# Fitting a minibinder to a Ryr domain protein

A tryptophan stood out on the surface we are about to explore, the lone aromatic side chain in a site built largely from alanines and other aliphatic residues. It belonged to our target, a ryanodine receptor Ryr domain-containing protein, and facing it was a helical minibinder of 69 residues.

The target sequence: MTTKAHTENIARVCHEANRAWCAINGDTSQQPWEEAEGWQRDSAIKGVEFTLANPDAPDSAQHDAWMADKLAQGWTYGPVKDAGAKTHPCLVPFEELPPMQQAKNKLFKAVVLALA

The starting binder sequence: MSSIYDSFTPKIKEAYDIWAEYNRPKLGDDFDEDMALLLFKELLGEIEDEDAKERARRYAEFIERKYAQ

Folding the sequences together gives this model.
């Protein structure tokens, strides 16, 4: 059974790996884990918990669930995110997502399972 | 030589390979495999040697300064 402290450490590693990736790709806006806002840290921890509870799910699982929910709410694909029009550019099958988005989803899962 | 990679578990190798596959062509000649592996090991919290940690941080800063702007 994974402890709360262990789960939090996994989330920290995932966060820092993404922050380093973003920085290499021109986005230095992410705060270090110790300075991140509570909602952001909670979101990472919940993502870790989901992955630990669903270790055999496909790499696309989080995306698939998010997309199904958005489609059920009437959202459709659009090239620009627009909440008023209910359009989102990521409302495509996982394999059609930009390569960077696919890789980030795969990286998150791989890190969580490696540290579990 | 390549002992850092060989020391990774299969799942950590998979994570590193995902990151390296995406970023290697982006960084071109500035991609240093040994330094990328050292950086990845530091992110995992597995480096005790302060000089090694510093080398990892310097590589990350070099890449950020050259490619983030």
């Amino acid at each position: 059974m994974t402890t709360k402290a262990h789960t939090e450490n996994i989330a920290r590693v995932c966060h820092e790996a993404n922050r380093a990736w973003c920085a290499i790709n021109g986005d230095t806006s992410q705060q270090p884990w110790e300075e991140a806002e509570g909602w952001q840290r909670d979101s990472a921890i919940k993502g870790v918990e989901f992955t630990l509870a669903n270790p055999d799910a496909p790499d696309s699982a989080q995306h698939d669930a998010w997309m199904a929910d958005k489609l059920a709410q009437g959202w459709t694909y659009g090239p620009v995110k627009d909440a008023g029009a209910k359009t989102h550019p990521c409302l495509v099958p996982f394999e059609e997502l930009p390569p960077m988005q696919q890789a980030k989803n795969k990286l998150f899962k791989a890190v969580v399972l490696a540290l579990a | 030589m390549s002992s850092i990679y060989d020391s990774f578990t299969p799942k950590i190798k998979e994570a590193y390979d995902i990151w390296a596959e995406y970023n290697r062509p982006k960084l071109g000649d500035d991609f240093d495999e040994d330094m990328a592996l050292l950086l990845f090991k530091e992110l995992l919290g597995e480096i005790e040697d302060e000089d090694a940690k510093e080398r990892a941080r310097r590589y990350a800063e070099f890449i950020e300064r050259k490619y983030a702007q």

All structures and binding effects here were predicted by computation, and none was measured in an experiment.

At the start, the binder's second helix ran from the target's Ala114, past Leu107, to Trp21 and Asn25. Its third helix met the target's Glu16 and Ala17, and its fourth lay by the target's Ile24 and the loop beyond. Each trial altered the working design, meaning the best binder so far, and changes were carried forward only if they improved on it.

## The second helix and the surface around target Trp21

We begin with trial 1, p.Ile18Lys/p.Trp19Phe/p.Asn23Met, in which computed binding went down sharply. Binder Ile18 had rested on target Ala103, Lys106 and Leu107, binder Trp19 on target Trp21 and Ile24, and binder Asn23 had hydrogen-bonded to target Asn25. The variant could not be placed reliably. A lysine on a greasy patch, beside another positive charge, was a plausible culprit, though it was not tested alone.

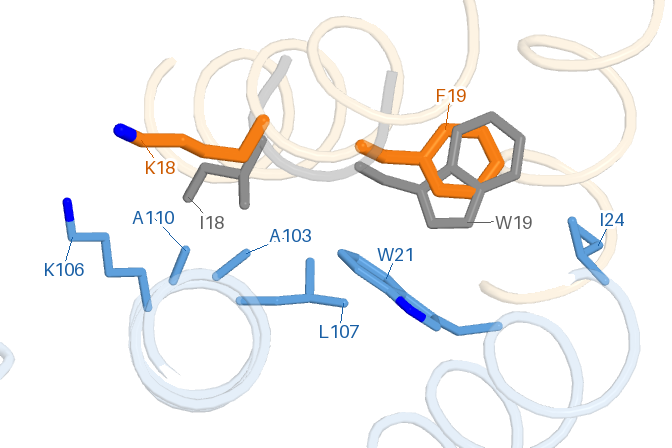
Changes p.Trp19Phe and p.Ile18Lys are overlaid on the earlier pose, with old side chains in gray, new ones in orange and target residues, including Trp21, Lys106 and Leu107, in blue. Only one of the repeated predictions is pictured each time, with dashes for its possible hydrogen bonds; the description keeps to bonds found in a majority of the models.

Trial 2 took p.Trp19Phe by itself, and it was predicted to be neutral. Phenylalanine kept the contacts with target Trp21 and Ile24 and added target Leu107. The smaller ring apparently served about as well, but without a gain the binder kept Trp19.

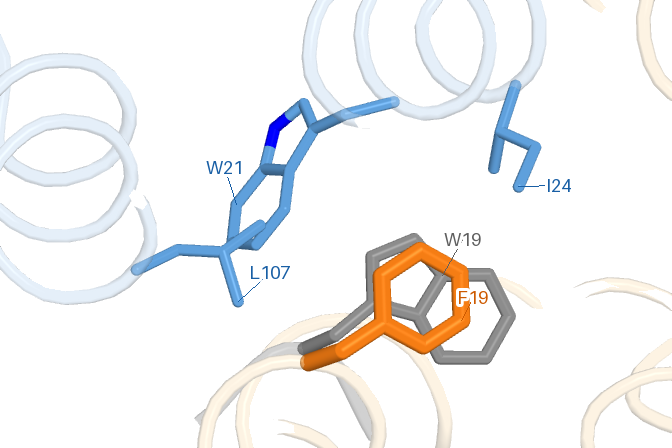
The p.Trp19Phe change is shown with target Trp21, Ile24 and Leu107.

In trial 3, p.Ala15Gly/p.Ile18Thr/p.Leu27Ala gave a much poorer predicted binder, with no dependable pose. Each change trimmed nonpolar surface from the binder: Ala15 had sat on target Ala110, Ile18 on the patch around target Leu107, and Leu27 had grazed target Ile24. Glycine also tends to loosen helices, so both packing and fold may have suffered.

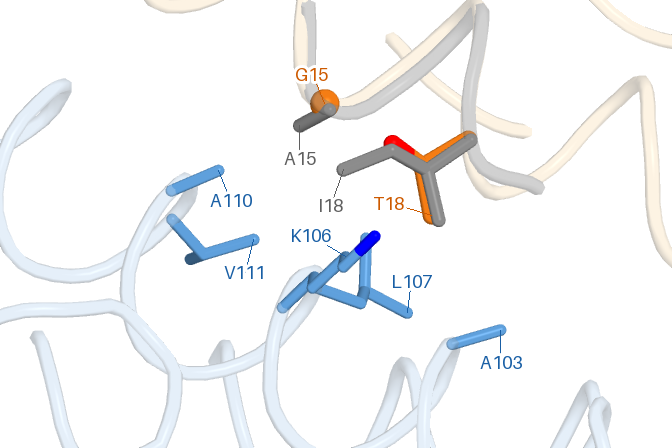
Changes p.Ile18Thr and p.Ala15Gly are laid onto the earlier pose beside target Ala103, Lys106, Leu107 and Ala110.

Trial 4, p.Trp19Phe/p.Tyr22Leu/p.Asn23Met, left computed binding about where it was, and was not kept. Binder Tyr22 had touched target Trp21 and Met100, whereas leucine met target Trp21, Ala103 and Leu107. Binder Met23 exchanged the hydrogen bond to target Asn25 for packing against target Ile24, and binder Phe19 now engaged only target Leu107. Nearby contacts came and went as well, perhaps cancelling out. Since the binder tolerated Phe19 and Met23 here, suspicion for trial 1 fell further on its Lys18.

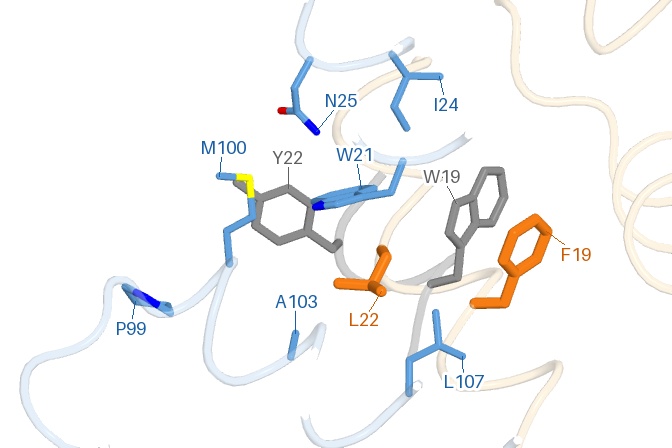
Changes p.Tyr22Leu and p.Trp19Phe appear among target Trp21, Ile24, Met100, Ala103 and Leu107.

With p.Ala15Leu alone, trial 5 was predicted to bind far more weakly. Binder Ala15 had lain against target Ala110, and with leucine no trustworthy complex emerged. Facing alanines let helices approach closely, so the larger side chain probably had nowhere to go.

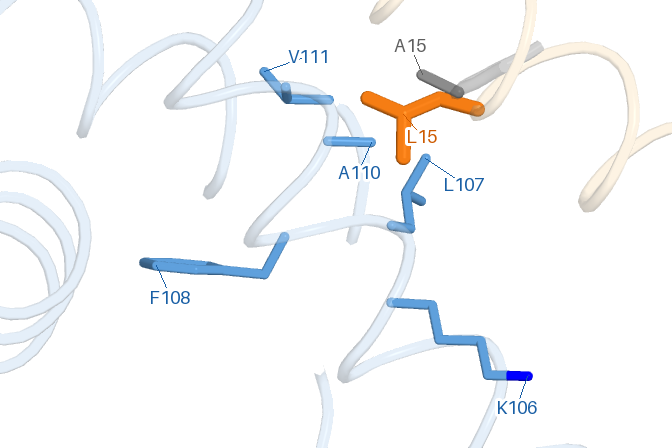
The p.Ala15Leu change is superimposed on the earlier pose near target Leu107, Ala110 and Val111.

## The flanking third and fourth helices

Let us turn to the flanks. Trial 6, p.Glu64Tyr, underperformed in silico. Binder Glu64 had leaned on target Ala23 and Thr28, where a helix gave way to a loop. A bulky ring may have suited that edge less than a flexible, charged chain, but the variant's position was too uncertain to tell.

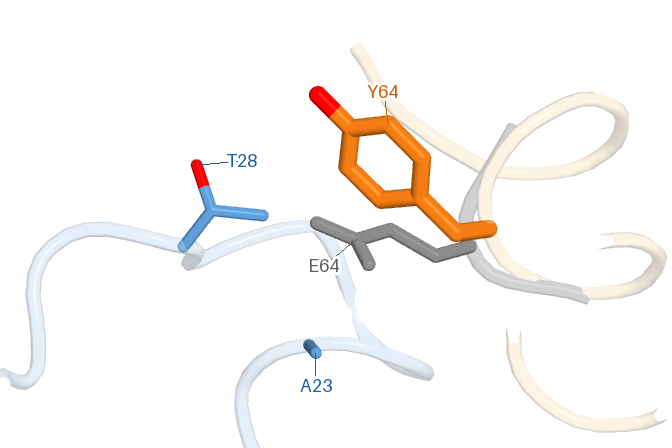
The p.Glu64Tyr change is set on the earlier pose next to target Ala23 and Thr28.

Trial 7 combined p.Lys11Gly/p.Leu43Asp/p.Tyr67Thr and was predicted to be deleterious. Binder Lys11 had lain along target Leu113 and Ala114, binder Leu43 against target Glu16 and Ala17, and binder Tyr67 had skimmed target Ile24 and Gly26. No clear arrangement replaced these contacts. An aspartate facing a glutamate could have been repelled, although the other changes might have mattered as much.

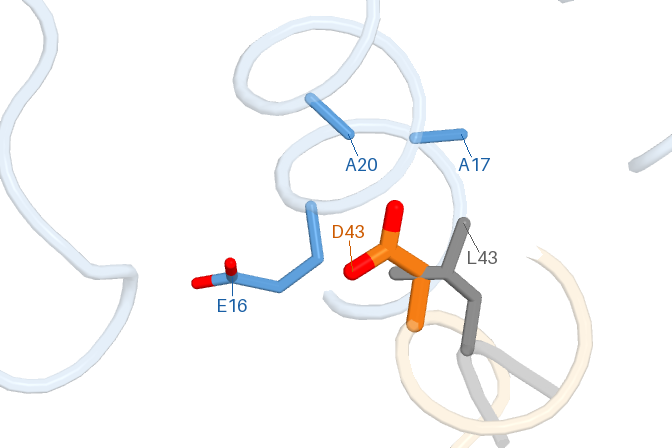
The p.Leu43Asp change is seen with target Glu16, Ala17 and Ala20.

For trial 8 the only change was p.Leu44Gln, and computed binding went down steeply. Binder Leu44 had merely brushed target Val13 and Leu115, yet the variant had no reliable pose. Such light contact did not explain the size of the loss. Perhaps the leucine also supported the binder's own core, where a polar amide would be costly.

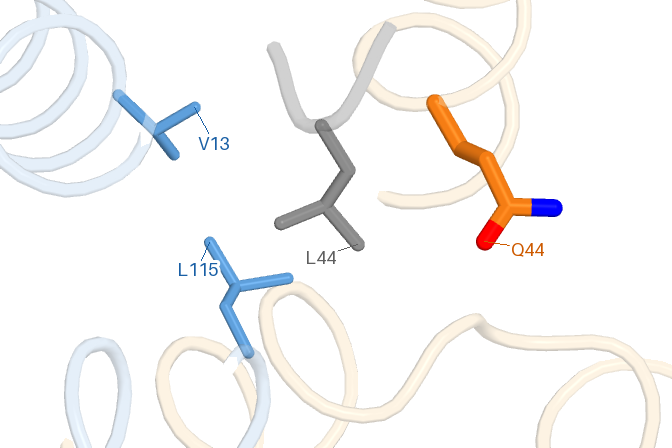
The p.Leu44Gln change is overlaid on the earlier pose by target Val13 and Leu115.

Trial 9, p.Leu27His/p.Leu43Arg/p.Tyr67Arg, underperformed badly in silico and yielded no convincing complex. You might have expected arginine at binder position 43 to pair with target Glu16. But it replaced a leucine that also covered target Ala17, while the other changes put more polar groups near target Ile24. The lost nonpolar surface may have outweighed any attraction.

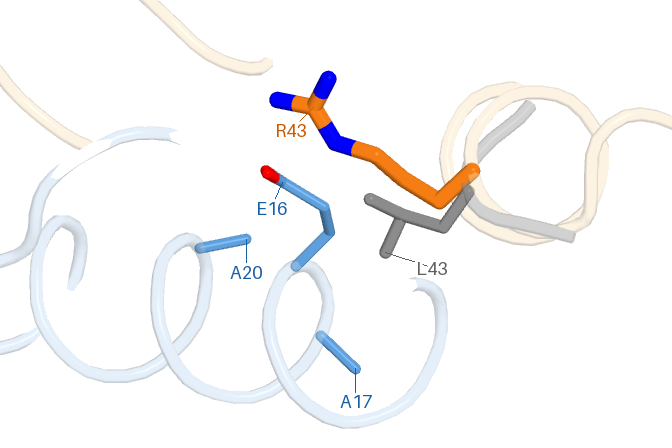
The p.Leu43Arg change is placed on the earlier pose opposite target Glu16, Ala17 and Ala20.

## The stretch between target Ala110 and Trp21

Back on the second helix, trial 10 introduced p.Ala15Trp/p.Ile18Leu/p.Lys26Thr and was predicted to bind more weakly. It put a large ring opposite target Ala110, reshaped the side chain on target Leu107, and removed the lysine that had hydrogen-bonded to target Asn25. Crowding at binder position 15 would fit trial 5, but the pose was doubtful and the effects could not be separated.

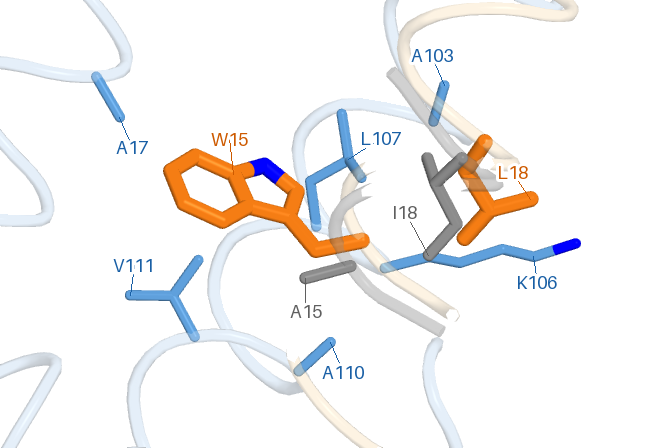
Changes p.Ile18Leu and p.Ala15Trp are drawn with target Ala103, Lys106, Leu107, Ala110 and Val111.

Trial 11, p.Ile18Met, was predicted to be strongly deleterious. The isoleucine's fit against target Ala103, Lys106 and Leu107 gave way to an uncertain placement. Methionine is also hydrophobic, so this patch seemed to need isoleucine's compact, branched shape. That reading agreed with the losses in every combination that had replaced it.

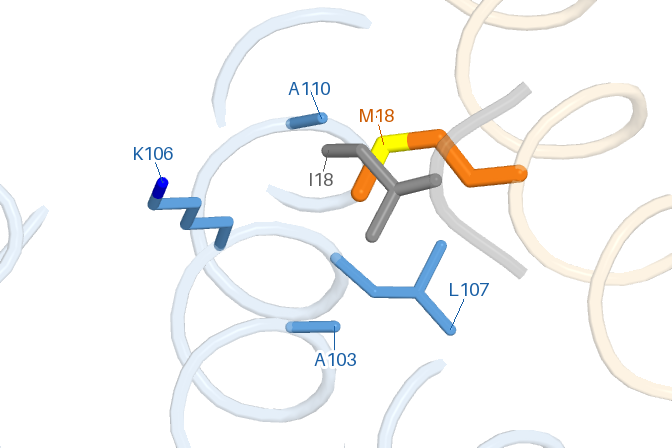
The p.Ile18Met change is shown beside target Ala103, Lys106, Leu107 and Ala110.

In trial 12 the change was p.Tyr22Met, and computed binding went up. Methionine kept the tyrosine's contacts with target Trp21 and Met100 and also reached target Ala103, Lys104 and Leu107. Its flexible chain presumably settled between the target's helices more readily than a rigid ring. Elsewhere, binder Ala15 gained target Val111, and binder Asn23 came against target Trp21 as binder Trp19 left it. This variant became the working design.

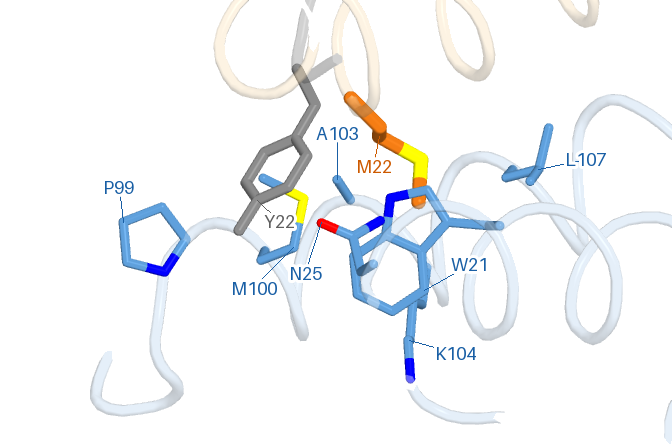
The p.Tyr22Met change appears among target Trp21, Met100, Ala103, Lys104 and Leu107.

Trial 13 applied p.Ala15Met/p.Met22Trp/p.Tyr67Gln to that design and produced a much poorer predicted binder, with no credible pose. Binder Ala15, against target Ala110 and Val111, and binder Met22, beside target Trp21, both grew larger, so overfilling was a likely explanation. Binder Tyr67 had made only glancing contact, though its replacement could have contributed.

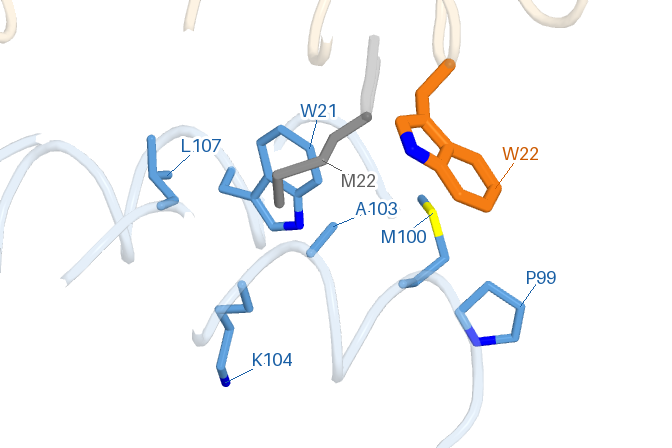
The p.Met22Trp change is pictured with target Trp21, Met100, Ala103 and Leu107.

Trial 14, p.Asn23Met, was predicted to bind far more tightly. In the working design, binder Asn23 had been pressed against target Trp21 and Ile24, nonpolar company for an amide. Methionine held both and extended to target Ala20, probably a better chemical match. Binder Lys26 and Tyr67 also closed onto target Ile24, and that lysine traded packing on target Asn25 for a hydrogen bond to it.

The binder carried Met23 forward alongside Met22. Recall that the same change had brought no net gain in trials 1 and 4: its neighbours there may have masked the benefit or failed to support it.

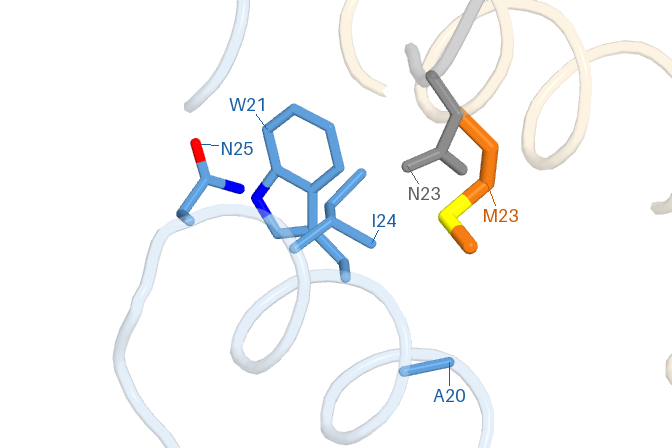
The p.Asn23Met change is seen beside target Ala20, Trp21, Ile24 and Asn25.

With p.Asp6Ser/p.Met22Tyr/p.Lys41Arg in trial 15, computed binding went down. The restored tyrosine reached only target Trp21 and Ala103. Binder Met23 lost target Ala20 and Trp21, and binder Lys26 also left that tryptophan. Binder positions 6 and 41 had no lasting contact with the target before or after, making the tyrosine the likeliest cause, though not a proven one.

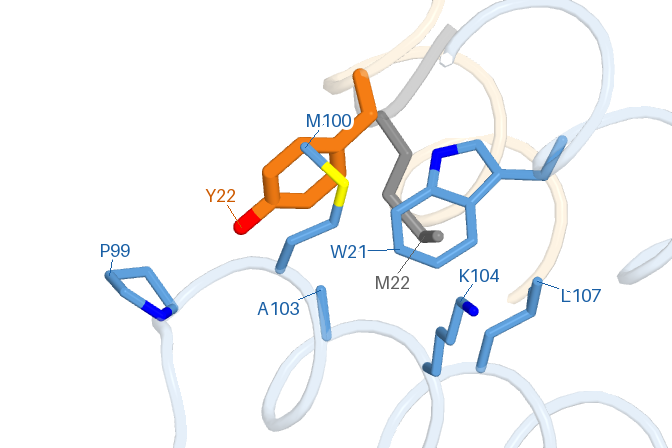
The p.Met22Tyr change is drawn with target Trp21, Met100, Ala103 and Leu107.

Trial 16, p.Ile12Leu/p.Met22Ser/p.Tyr67Phe, underperformed by a wide margin in silico. Binder Leu12 made firmer contact with target Ala114, and binder Phe67 stayed on target Ile24. Serine at binder position 22, however, touched only target Trp21, and binder Met23 again slipped off target Ala20 and Trp21. That recurring pattern suggested that one methionine helped seat the other.

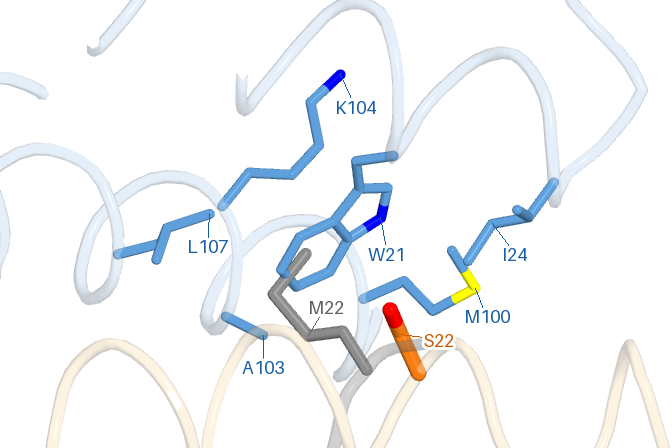
The p.Met22Ser change is shown near target Trp21, Ile24, Met100 and Leu107.

## The rim, from target Ile24 to Ala114

Trial 17 brought p.Leu39Trp/p.Ile63Leu/p.Tyr67His, a set predicted to be beneficial. Binder Leu39 had made no persistent contact, whereas tryptophan reached target Ala20. Binder positions 63 and 67 both eased away from target Ile24. Meanwhile binder Glu64 gained target Ala23, binder Met22 lost target Lys104, and binder Lys26 went from hydrogen bonding to packing at target Asn25. The large ring may have covered enough new surface to offset the losses, but no variant isolated it. All three changes entered the working design.

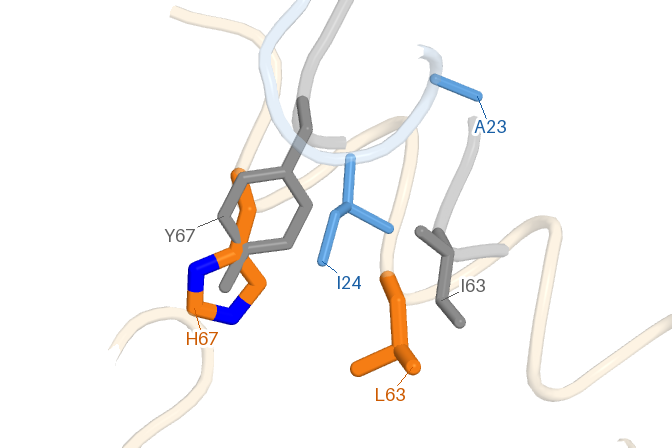
Changes p.Tyr67His and p.Ile63Leu appear next to target Ala23 and Ile24.

In trial 18, p.Lys11Arg/p.Ala36Met/p.Ala68Gly outperformed the working design in silico. Binder Lys11 had by then touched only target Ala114, and arginine spanned target Leu113 too. Binder Gly68 formed a backbone-to-backbone hydrogen bond with target Ile24, which the alanine had only brushed, possibly because glycine allows unusual backbone angles. Binder position 36 stayed out of steady contact, while binder Trp19 gained target Ala17 and binder Trp39 gained target Ile24. Binder Lys26 let go of target Trp21. The credit could not be divided, and the whole set was kept.

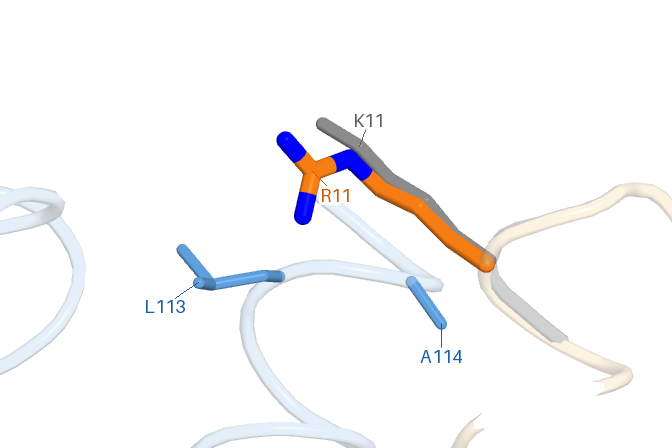
The p.Lys11Arg change is pictured beside target Leu113 and Ala114.

Trial 19, p.Glu48Thr, gave a far poorer predicted binder. Neither side chain at this binder loop position made regular contact with the target. Binder Trp19 lost a hydrogen bond to the backbone of target Ala17 and binder Glu64 left target Ala23, while binder Lys26 and Leu43 gained contacts. These shifts did not readily explain so large a drop, although an altered loop might have repositioned the helices. The binder retained Glu48.

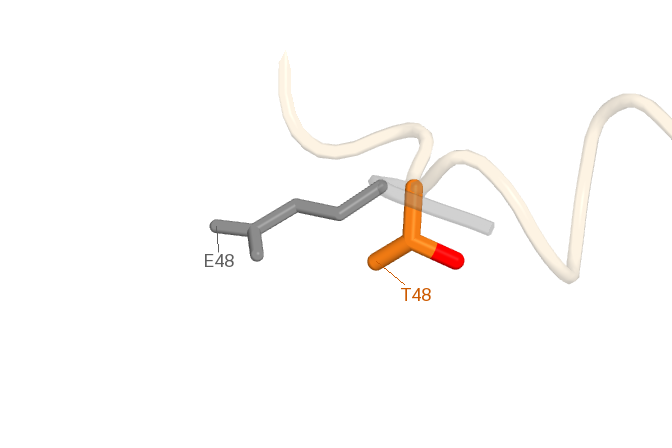
The p.Glu48Thr change is shown with the old binder laid onto the new pose and no target residue near enough to draw.

## The interface as a whole

The best design overall came from trial 18. It carried p.Lys11Arg/p.Tyr22Met/p.Asn23Met/p.Ala36Met/p.Leu39Trp/p.Ile63Leu/p.Tyr67His/p.Ala68Gly and was predicted to bind far more tightly than the starting design, with a confidently modelled interface.

The final binder sequence: MSSIYDSFTPRIKEAYDIWAEMMRPKLGDDFDEDMMLLWFKELLGEIEDEDAKERARRYAEFLERKHGQ

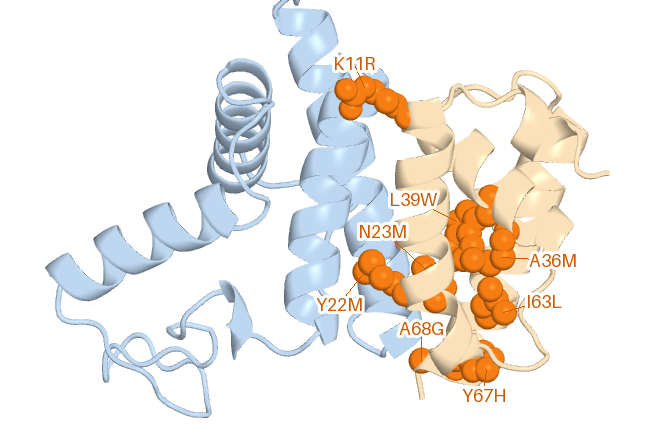
The whole final complex is shown with the target in pale blue, the binder in pale orange and the side chains that differ from the start as orange spheres.

So what did this target want? Above all, the predictions favored flexible, nonpolar side chains around its Trp21. Binder Met22 bridged from that ring to target Met100, Ala103 and Leu107, and binder Met23 covered target Ala20 and Ile24. Each was supported by a trial that changed nothing else. Along the same binder helix, the predictions favored a small alanine at 15, a branched isoleucine at 18 and an aromatic ring at 19, where tryptophan and phenylalanine did about equally well in the starting design.

On the binder's flanks, they favored keeping Leu44, Glu48 and Glu64, and less certainly Leu27 and Leu43. Binder Trp39 over target Ala20 and Ile24, binder Arg11 along target Leu113 and Ala114, and the backbone hydrogen bond from binder Gly68 all accompanied predicted gains, but only within groups of changes.

The things to avoid in the binder, by these predictions, were bulk at 15, substitutes for isoleucine at 18, large rings or a very short side chain at 22, and polar replacements for the flanking leucines. Even positions with little or no target contact deserved caution, since lone changes at binder positions 44 and 48 sent computed binding sharply down.